An arginine in a loop of the target, a DUF3870 domain-containing protein from Pseudonocardiaceae, offers a positive charge at a site otherwise rich in leucines, valines and aromatic rings. The binder is a 120-residue nanobody. Every structure and binding effect described here is computed, and none has been measured.

Target sequence: MDARKHMIVVGYAKVPAQSTTHATREFFSISLLVEPPDSRVLAVDSTAATAMAREWLSSLLVGADLTADDAPYLAAVDRNYVGTAAGSIKQAIRDAWRRFPAG

Starting nanobody: QVQLQESGGGLVQAGGSLRLSCAASGSFFSSSTMDWDRQAPGKQRELVATINSFGVEAYADSVKGRFTISRDNAKNTVYLQMNSLKPEDTAVYYCNATRFLGYGGREQYWGQGTQVTVSS

Computed backbone of the complex, before any changes:
């Protein structure tokens, strides 16, 4: 990674609380690596708890164009991710697309 | 070494359909993002459709609802079904394969292109 030519775009979502004592909230995040002026995602990392989930998210988002519509990727989460984090994943994807400066 | 060969181009009347195919050699295909790009004379090359290794499809606005990209990993082939063709779809269509290597950048391979001509 070369910080002089790479940009990292981070999307965030709050993780649902498991108890009534949720004074501190965990954030779920997805990090997208791009090399401007190219807006296609080169690499993906996330705070997903398991390596399988992190790899799944990487396979979903690598090659995505951050200047284009995120809808196909959100639909893929709805179709193929079964778990309580699905809403947080979609929120983080949406947040990353929104934060990207060319968009 | 990856080689890509497009086929299925030709002359068609407006409103007609064509199906483009792109056959890839090597083990690279199943892990690649596959794109169809087009270039009309005097214009810049533009992305038409993309399909990632998961099968998630995305399209340029100018072709949404008319074109469909698909892939068959068993045959190392990507397809572009083009319906409701318009004269402005006239271009050389290129298949390309990209493997995104994270911090190592990307590996990208292009076919030679196939001509699509839509007559009015």
């Amino acid at each position: 990674m070369d910080a002089r030519k790479h940009m990292i775009v981070v999307g965030y979502a709050k993780v649902p609380a498991q108890s009534t004592t949720h004074a501190t909230r965990e954030f779920f995040s997805i990090s997208l690596l791009v090399e401007p002026p190219d807006s296609r995602v080169l690499a993906v990392d996330s705070t997903a708890a398991t390596a399988m989930a992190r790899e799944w998210l990487s396979s979903l988002l690598v090659g995505a164009d951050l200047t284009a519509d995120d809808a196909p990727y959100l639909a893929a989460v709805d179709r193929n991710y079964v778990g309580t984090a699905a809403g947080s994943i979609k929120q983080a994807i949406r947040d990353a697309w929104r934060r990207f400066p060319a968009g | 070494q990856v080689q890509l060969q497009e086929s299925g181009g030709g002359l068609v009347q407006a409103g007609g359909s064509l199906r483009l195919s792109c056959a890839a050699s090597g083990s690279f295909f199943s892990s690649s993002t596959m794109d169809w790009d087009r270039q009309a004379p005097g214009k810049q090359r533009e992305l038409v459709a993309t399909i990632n290794s998961f099968g998630v499809e995305a399209y340029a606005d100018s072709v949404k609802g008319r074109f469909t990209i698909s892939r068959d990993n068993a045959k190392n082939t990507v397809y572009l079904q083009m319906n409701s063709l318009k004269p402005e779809d006239t271009a050389v269509y290129y298949c390309n394969a990209t493997r995104f290597l994270g911090y190592g950048g990307r590996e990208q391979y292009w076919g030679q292109g196939t001509q699509v001509t839509v007559s009015s």

Residues are numbered sequentially along each chain, without an antibody numbering scheme. The target's arginine is R40, and in the starting model it forms a salt bridge with the binder's D35 and a hydrogen bond with the binder's T50. The nanobody's CDR2 lies against the target's helices, while CDR3 reaches the strands and loops around R40. Each mutant is compared with the parent, meaning the best design so far.

S32N lengthens a small polar side chain in the binder's CDR1, one with no stable contact to the target. The mutation is predicted to be severely damaging. The mutant has no reliable binding pose, and contacts don't explain why. Perhaps the serine helps to shape its own loop.

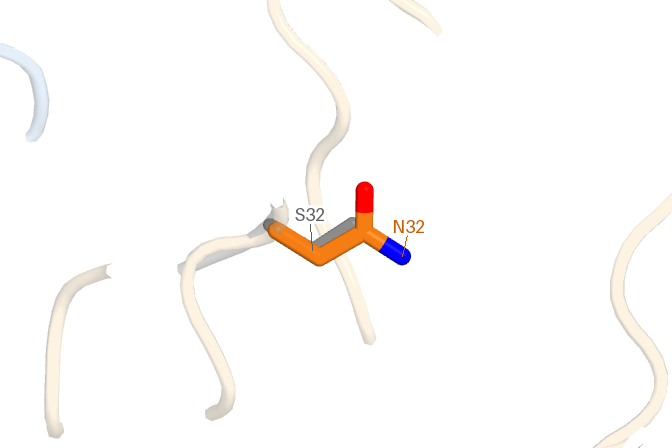
S32N overlaid on the parent's pose, with the old side chain in gray and the new one in orange; target residues, blue in these close-ups, are too distant to appear. Dashes in these pictures mark polar contacts in a single prediction; the discussion ignores those that don't recur across predictions.

F100E puts a negative charge in CDR3, where the phenylalanine rests against the target's L42, V62 and G63. Computed binding goes down sharply, and no dependable pose emerges. Although the target's R40 is nearby, the patch itself is hydrophobic, and glutamate would probably have to shed water there while covering it poorly.

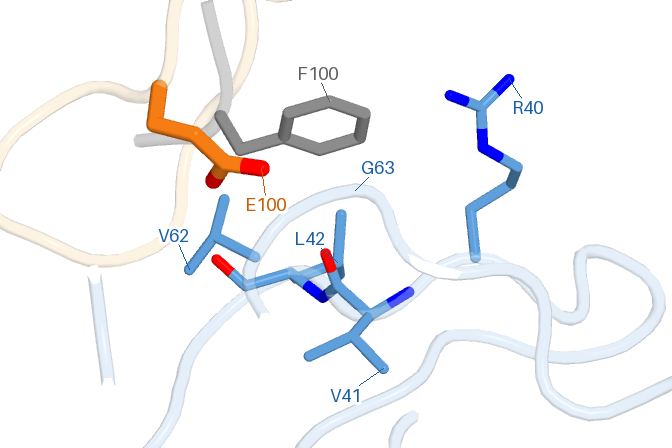
F100E on the parent's pose, with target residues R40, L42, V62 and G63.

F54W and F100R change two of the binder's phenylalanines at once. F54, in CDR2, sits on the target's W56, S59 and L60, while F100 covers the L42 patch. This mutant is predicted to bind far worse and cannot be placed with confidence. Tryptophan may be too bulky, or arginine may be unwelcome on a greasy surface beside the target's own R40. The pair doesn't separate these possibilities.

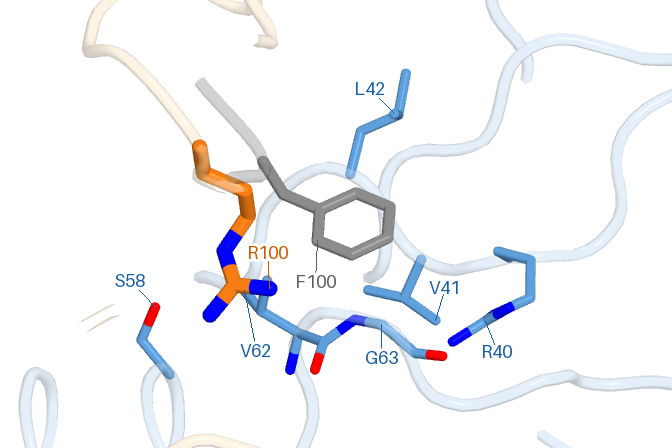
F100R on the parent's pose, near the target's R40, L42, V62 and G63.

F28I swaps a CDR1 residue that has no lasting target contact, and F100Y adds a hydroxyl to the ring lying on the target's L42, V62 and G63. Together they are predicted to be highly advantageous, and both pass into the new parent. I28 stays clear of the target, and Y100 covers the same patch as before. Tyrosine plausibly suits a hydrophobic spot with a polar rim, but these contacts don't account for so large a gain, and neither mutation can be credited alone.

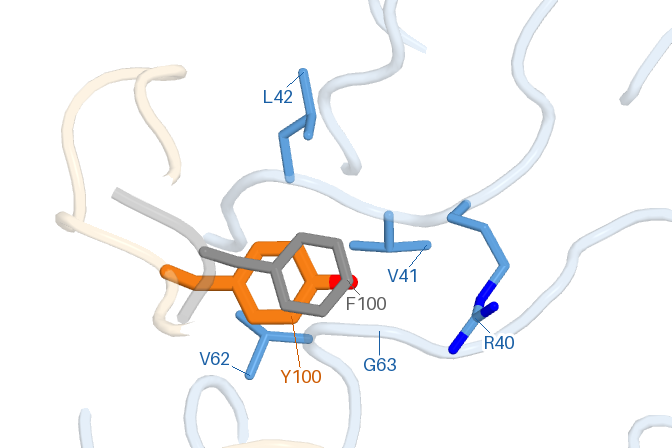
F100Y beside the target's R40, L42, V62 and G63.

L101S trades a hydrophobic CDR3 side chain, which doesn't consistently touch the target, for a small polar one. The mutation is predicted to be tolerated, with binding about the same, and the parent keeps its leucine. Serine makes no steady contact either, suggesting that this side chain contributes little despite sitting next to Y100.

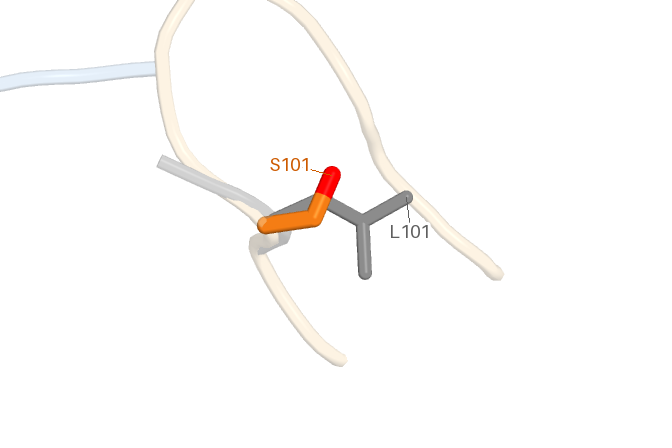
L101S, with no target residue close enough to draw.

A58T enlarges a CDR2 residue that only grazes the target's P72 and Y73. It comes with T98N in CDR3, where the threonine has no regular partner on the target. Computed binding goes up, and this mutant becomes the parent. T58 now packs against P72 and Y73, probably because its branched side chain fills space that alanine leaves empty, while N98 just brushes the target's R40.

The surrounding contacts shift too. The binder's Y100 gains a hydrogen bond to R40, its Y103 settles against the target's H6, and its G102 recovers a backbone hydrogen bond with the target's L42 that the starting design had. Meanwhile, the binder's T50 gives up its bond to R40 and its R106 comes off L42. Either mutation could be behind the gain.

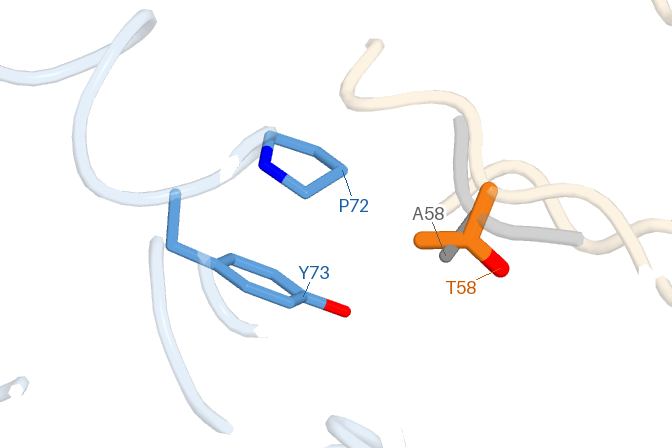
A58T next to the target's P72 and Y73.

F54R and Y103S remove a ring from each of two binder loops. In this parent, F54 contacts the target's W56, S59, L60 and N80, and Y103 lies on its H6 and L33. The pair is predicted to be very damaging. The nanobody adopts a different pose, in which R54 finds no stable partner and S103 only skims the target's D65 and T67. Losing hydrophobic packing in two places likely leaves too little to hold the original arrangement.

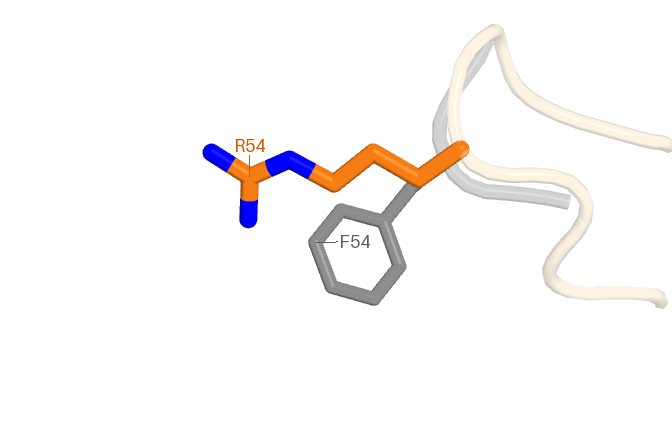
F54R with the parent overlaid on the mutant's pose, and no target residue within drawing range.

Y100L replaces the tyrosine that hydrogen-bonds to the target's R40 and covers L42, V62 and G63. The mutant is predicted to bind much worse, with no trustworthy pose. Leucine cannot make that hydrogen bond, but neither could the original phenylalanine, which did support a pose. The flat aromatic ring therefore seems to matter in its own right.

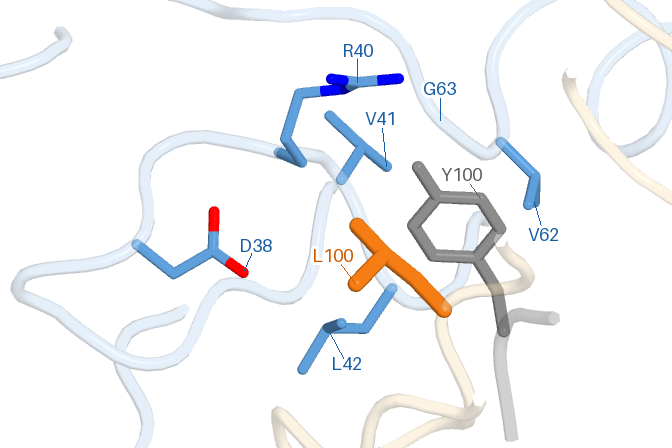
Y100L on the parent's pose, among target residues R40, L42, V62 and G63.

N52M and V56Y both enlarge CDR2 side chains. The binder's N52 hydrogen-bonds to the backbone of the target's L60, and its V56 nestles against P72 and Y73. Computed binding goes down steeply, and the model settles on no clear complex. Methionine lacks the amide that makes the hydrogen bond, and tyrosine may crowd a space that fits valine. Either or both could be responsible.

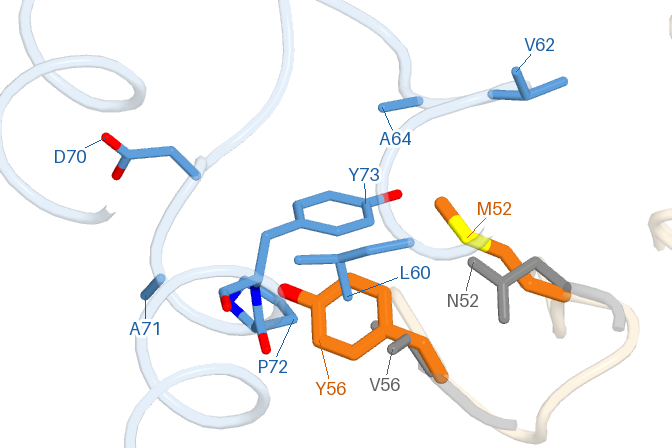
N52M and V56Y on the parent's pose, facing the target's L60, P72 and Y73.

D35E lengthens the binder's salt-bridge partner for R40 by one carbon, while Y103N removes the ring resting on the target's H6 and L33. The combination is predicted to be damaging. The binder's E35 still pairs with R40, but N103 trades the ring's packing for a backbone hydrogen bond with the target's M1. The hydrogen bonds from Y100 to R40 and from G102 to L42 also disappear. CDR3 may have loosened without its ring, or the longer acid may have nudged the arginine.

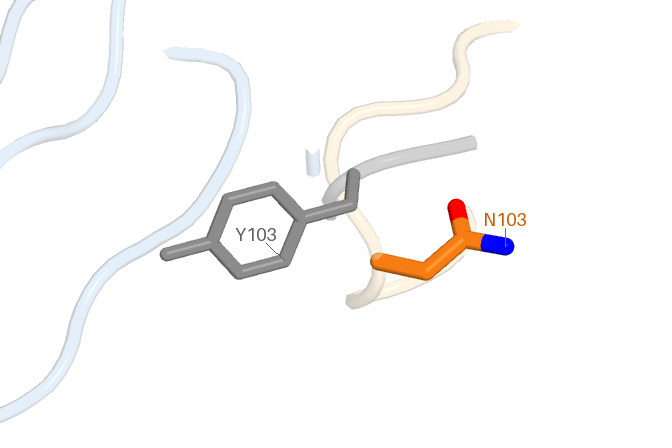
Y103N with the parent overlaid on the mutant's pose, and no target residue near enough to show.

Y100I puts a branched aliphatic side chain in place of the binder's ring on L42, V62 and G63, also removing the hydroxyl that meets R40. It is predicted to be strongly damaging, and the pose becomes uncertain. As with leucine, hydrophobicity alone appears insufficient, probably because isoleucine lacks the reach and broad face of a ring.

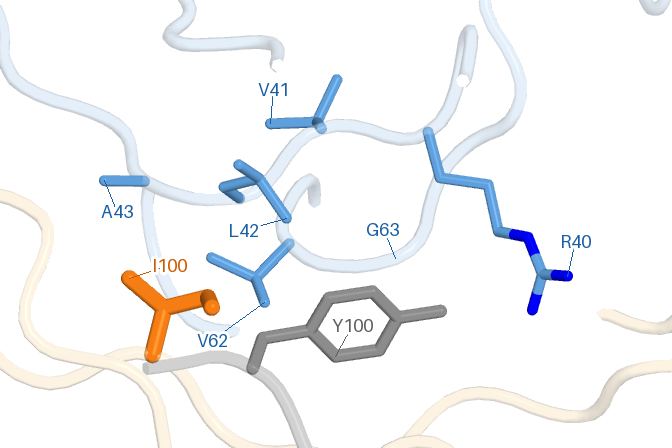
Y100I alongside the target's R40, L42, V62 and G63.

Y100V shrinks that same ring to a valine, and G105Y adds a ring further along CDR3, where the glycine makes only glancing contact with the target's E35 and L42. This mutant is predicted to bind far worse and yields no convincing pose. Given leucine and isoleucine at position 100, the valine could be enough to explain it, so little can be concluded about G105Y.

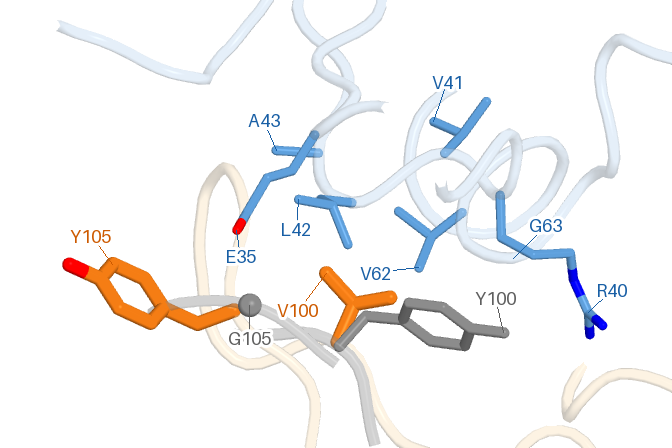
Y100V and G105Y on the parent's pose, with the target's E35, R40, L42, V62 and G63.

T50E and E57V add one acid to CDR2 and take another away. In the parent, T50 only just reaches the target's R40, and E57 lightly touches its P72. Computed binding goes down. E50 does form a salt bridge with R40, while V57 stays at the fringe of P72. However, the binder's D35 and Y100 both lose their bonds to R40, and its T58 slips off the target's Y73. The new acid seems to compete for an arginine that already has partners, though E57V may share the cost.

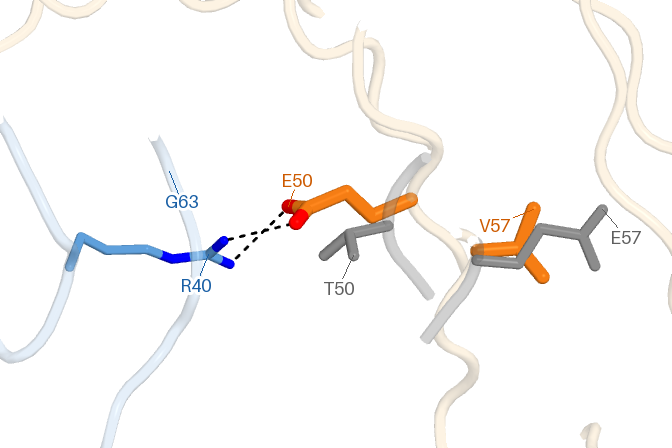
The T50E, E57V mutant, with target residues R40 and G63.

G102R gives a long, charged side chain to the CDR3 glycine whose backbone hydrogen-bonds with that of the target's L42. The mutant is predicted to bind worse. R102 forms a salt bridge with the target's E55 in place of that backbone bond, while the binder's Y100 loses its bond to R40 and its Y103 leaves H6 and L33. Glycine probably lets the loop lie close to the target's strand, and the new charge pair doesn't appear to repay the disruption.

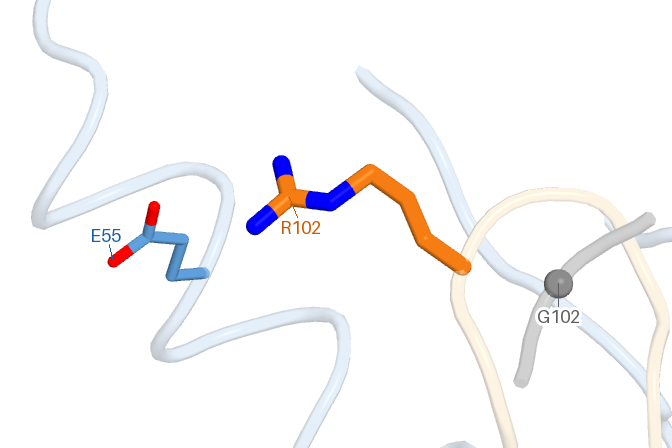
G102R and the target's E55, with the parent overlaid on the mutant's pose.

N52Y and F54R alter the CDR2 asparagine bonded to the target's L60 backbone and the ring that lies on its W56, S59, L60 and N80. The two are predicted to be damaging. The nanobody docks differently, with Y52 against the target's D69, D70, A71 and L74 and hydrogen-bonded to D70. Once again R54 has no steady contact. Both mutants carrying F54R change pose, which suggests that arginine suits the W56 patch poorly, although it never appears alone.

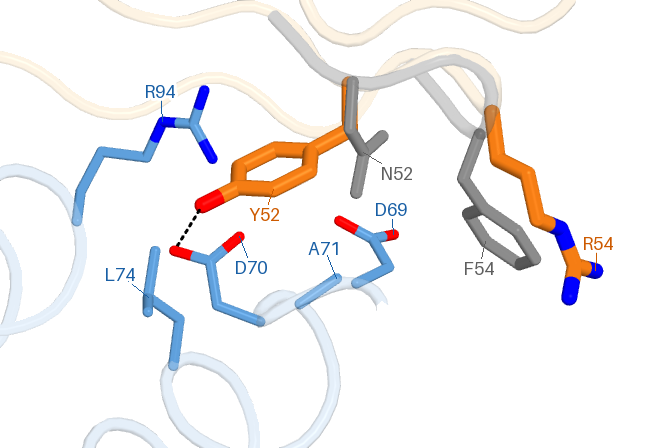
N52Y and F54R with the parent overlaid on the mutant's pose, showing the target's D69, D70, A71 and L74.

N52S shortens the binder's link to the L60 backbone. R106F, in CDR3, removes an arginine that forms a salt bridge with the target's D38 and leans against R40 despite their like charges. Computed binding goes down a long way, with no well-defined pose. Any relief from charge repulsion is apparently outweighed by losing the salt bridge, by serine's shorter reach, or by both.

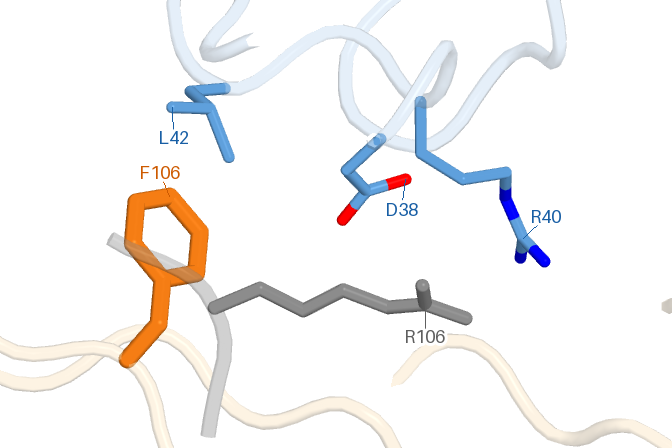
R106F on the parent's pose, near the target's D38, R40 and L42.

Y100L and Y103T replace both CDR3 tyrosines at the interface, the first on the target's R40, L42, V62 and G63, the second on its H6 and L33. The pair is predicted to be severely damaging and leaves the pose unresolved. Y100L does this by itself, so the mutant says little about threonine at position 103.

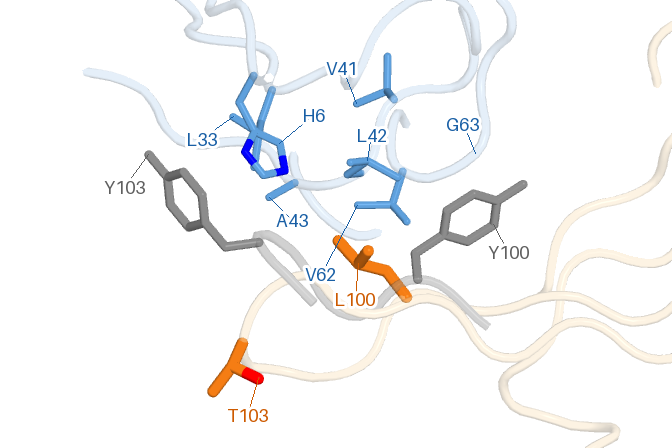
Y100L and Y103T on the parent's pose, with the target's H6, L33, L42, V62 and G63.

F54L exchanges the CDR2 ring on the target's W56, S59, L60 and N80 for a smaller hydrophobic side chain. The mutant is predicted to bind better and takes over as parent. L54 keeps the packing on W56, S59 and L60 but no longer contacts N80. Leucine may simply fit this helical surface more comfortably, though the contacts alone don't establish why.

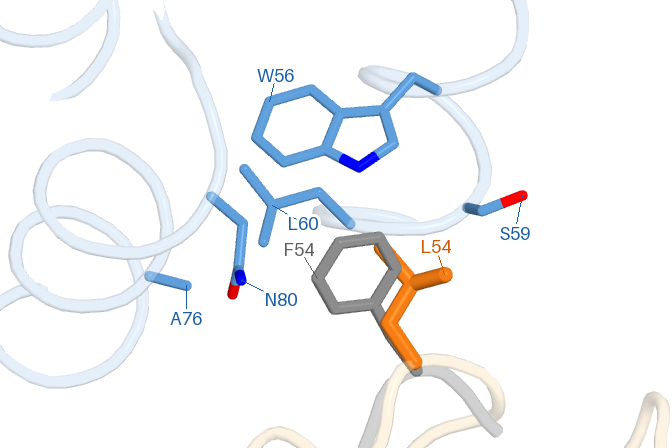
F54L among the target's W56, S59, L60 and N80.

That mutant is the best design overall. It carries F28I, F54L, A58T, T98N and F100Y, has a confidently modelled interface, and is predicted to bind far better than the starting nanobody.

Final nanobody: QVQLQESGGGLVQAGGSLRLSCAASGSIFSSSTMDWDRQAPGKQRELVATINSLGVETYADSVKGRFTISRDNAKNTVYLQMNSLKPEDTAVYYCNANRYLGYGGREQYWGQGTQVTVSS

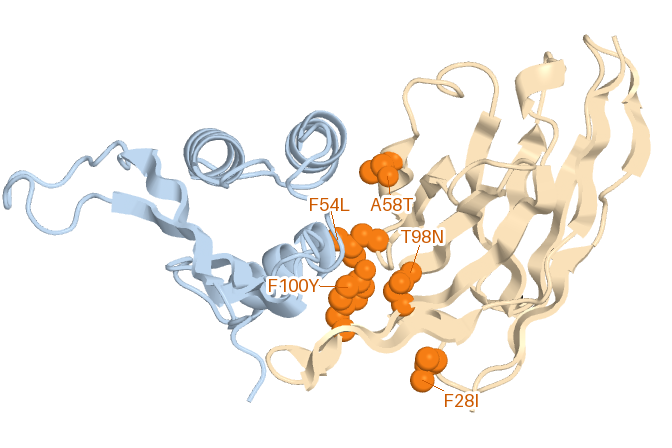
The final complex, with the target in pale blue, the binder in pale orange and the side chains that differ from the start as orange spheres.

Against this target, the predictions favor an aromatic ring at binder position 100, covering the target's L42, V62 and G63. Tyrosine there can also hydrogen-bond to R40, whereas charged and aliphatic replacements all come with large predicted losses. Position 54 has different preferences: on the target's W56, S59 and L60, leucine is favored over phenylalanine. Glycine at 102 keeps the backbone bond to the target's L42.

The other preferences rest on paired mutations and are less certain. They are tyrosine at binder position 103 for the target's H6 and L33, asparagine at 52 for the L60 backbone, and compact valine and threonine at 56 and 58 for P72 and Y73. The favored charge pairs join the binder's D35 to the target's R40 and the binder's R106 to the target's D38.

The predictions argue against adding a second acid at R40, putting charge on the hydrophobic patches, or gaining a salt bridge at the expense of existing contacts. They also call for care away from the interface, where the binder's L101 tolerates a change to serine but its S32 does not tolerate asparagine.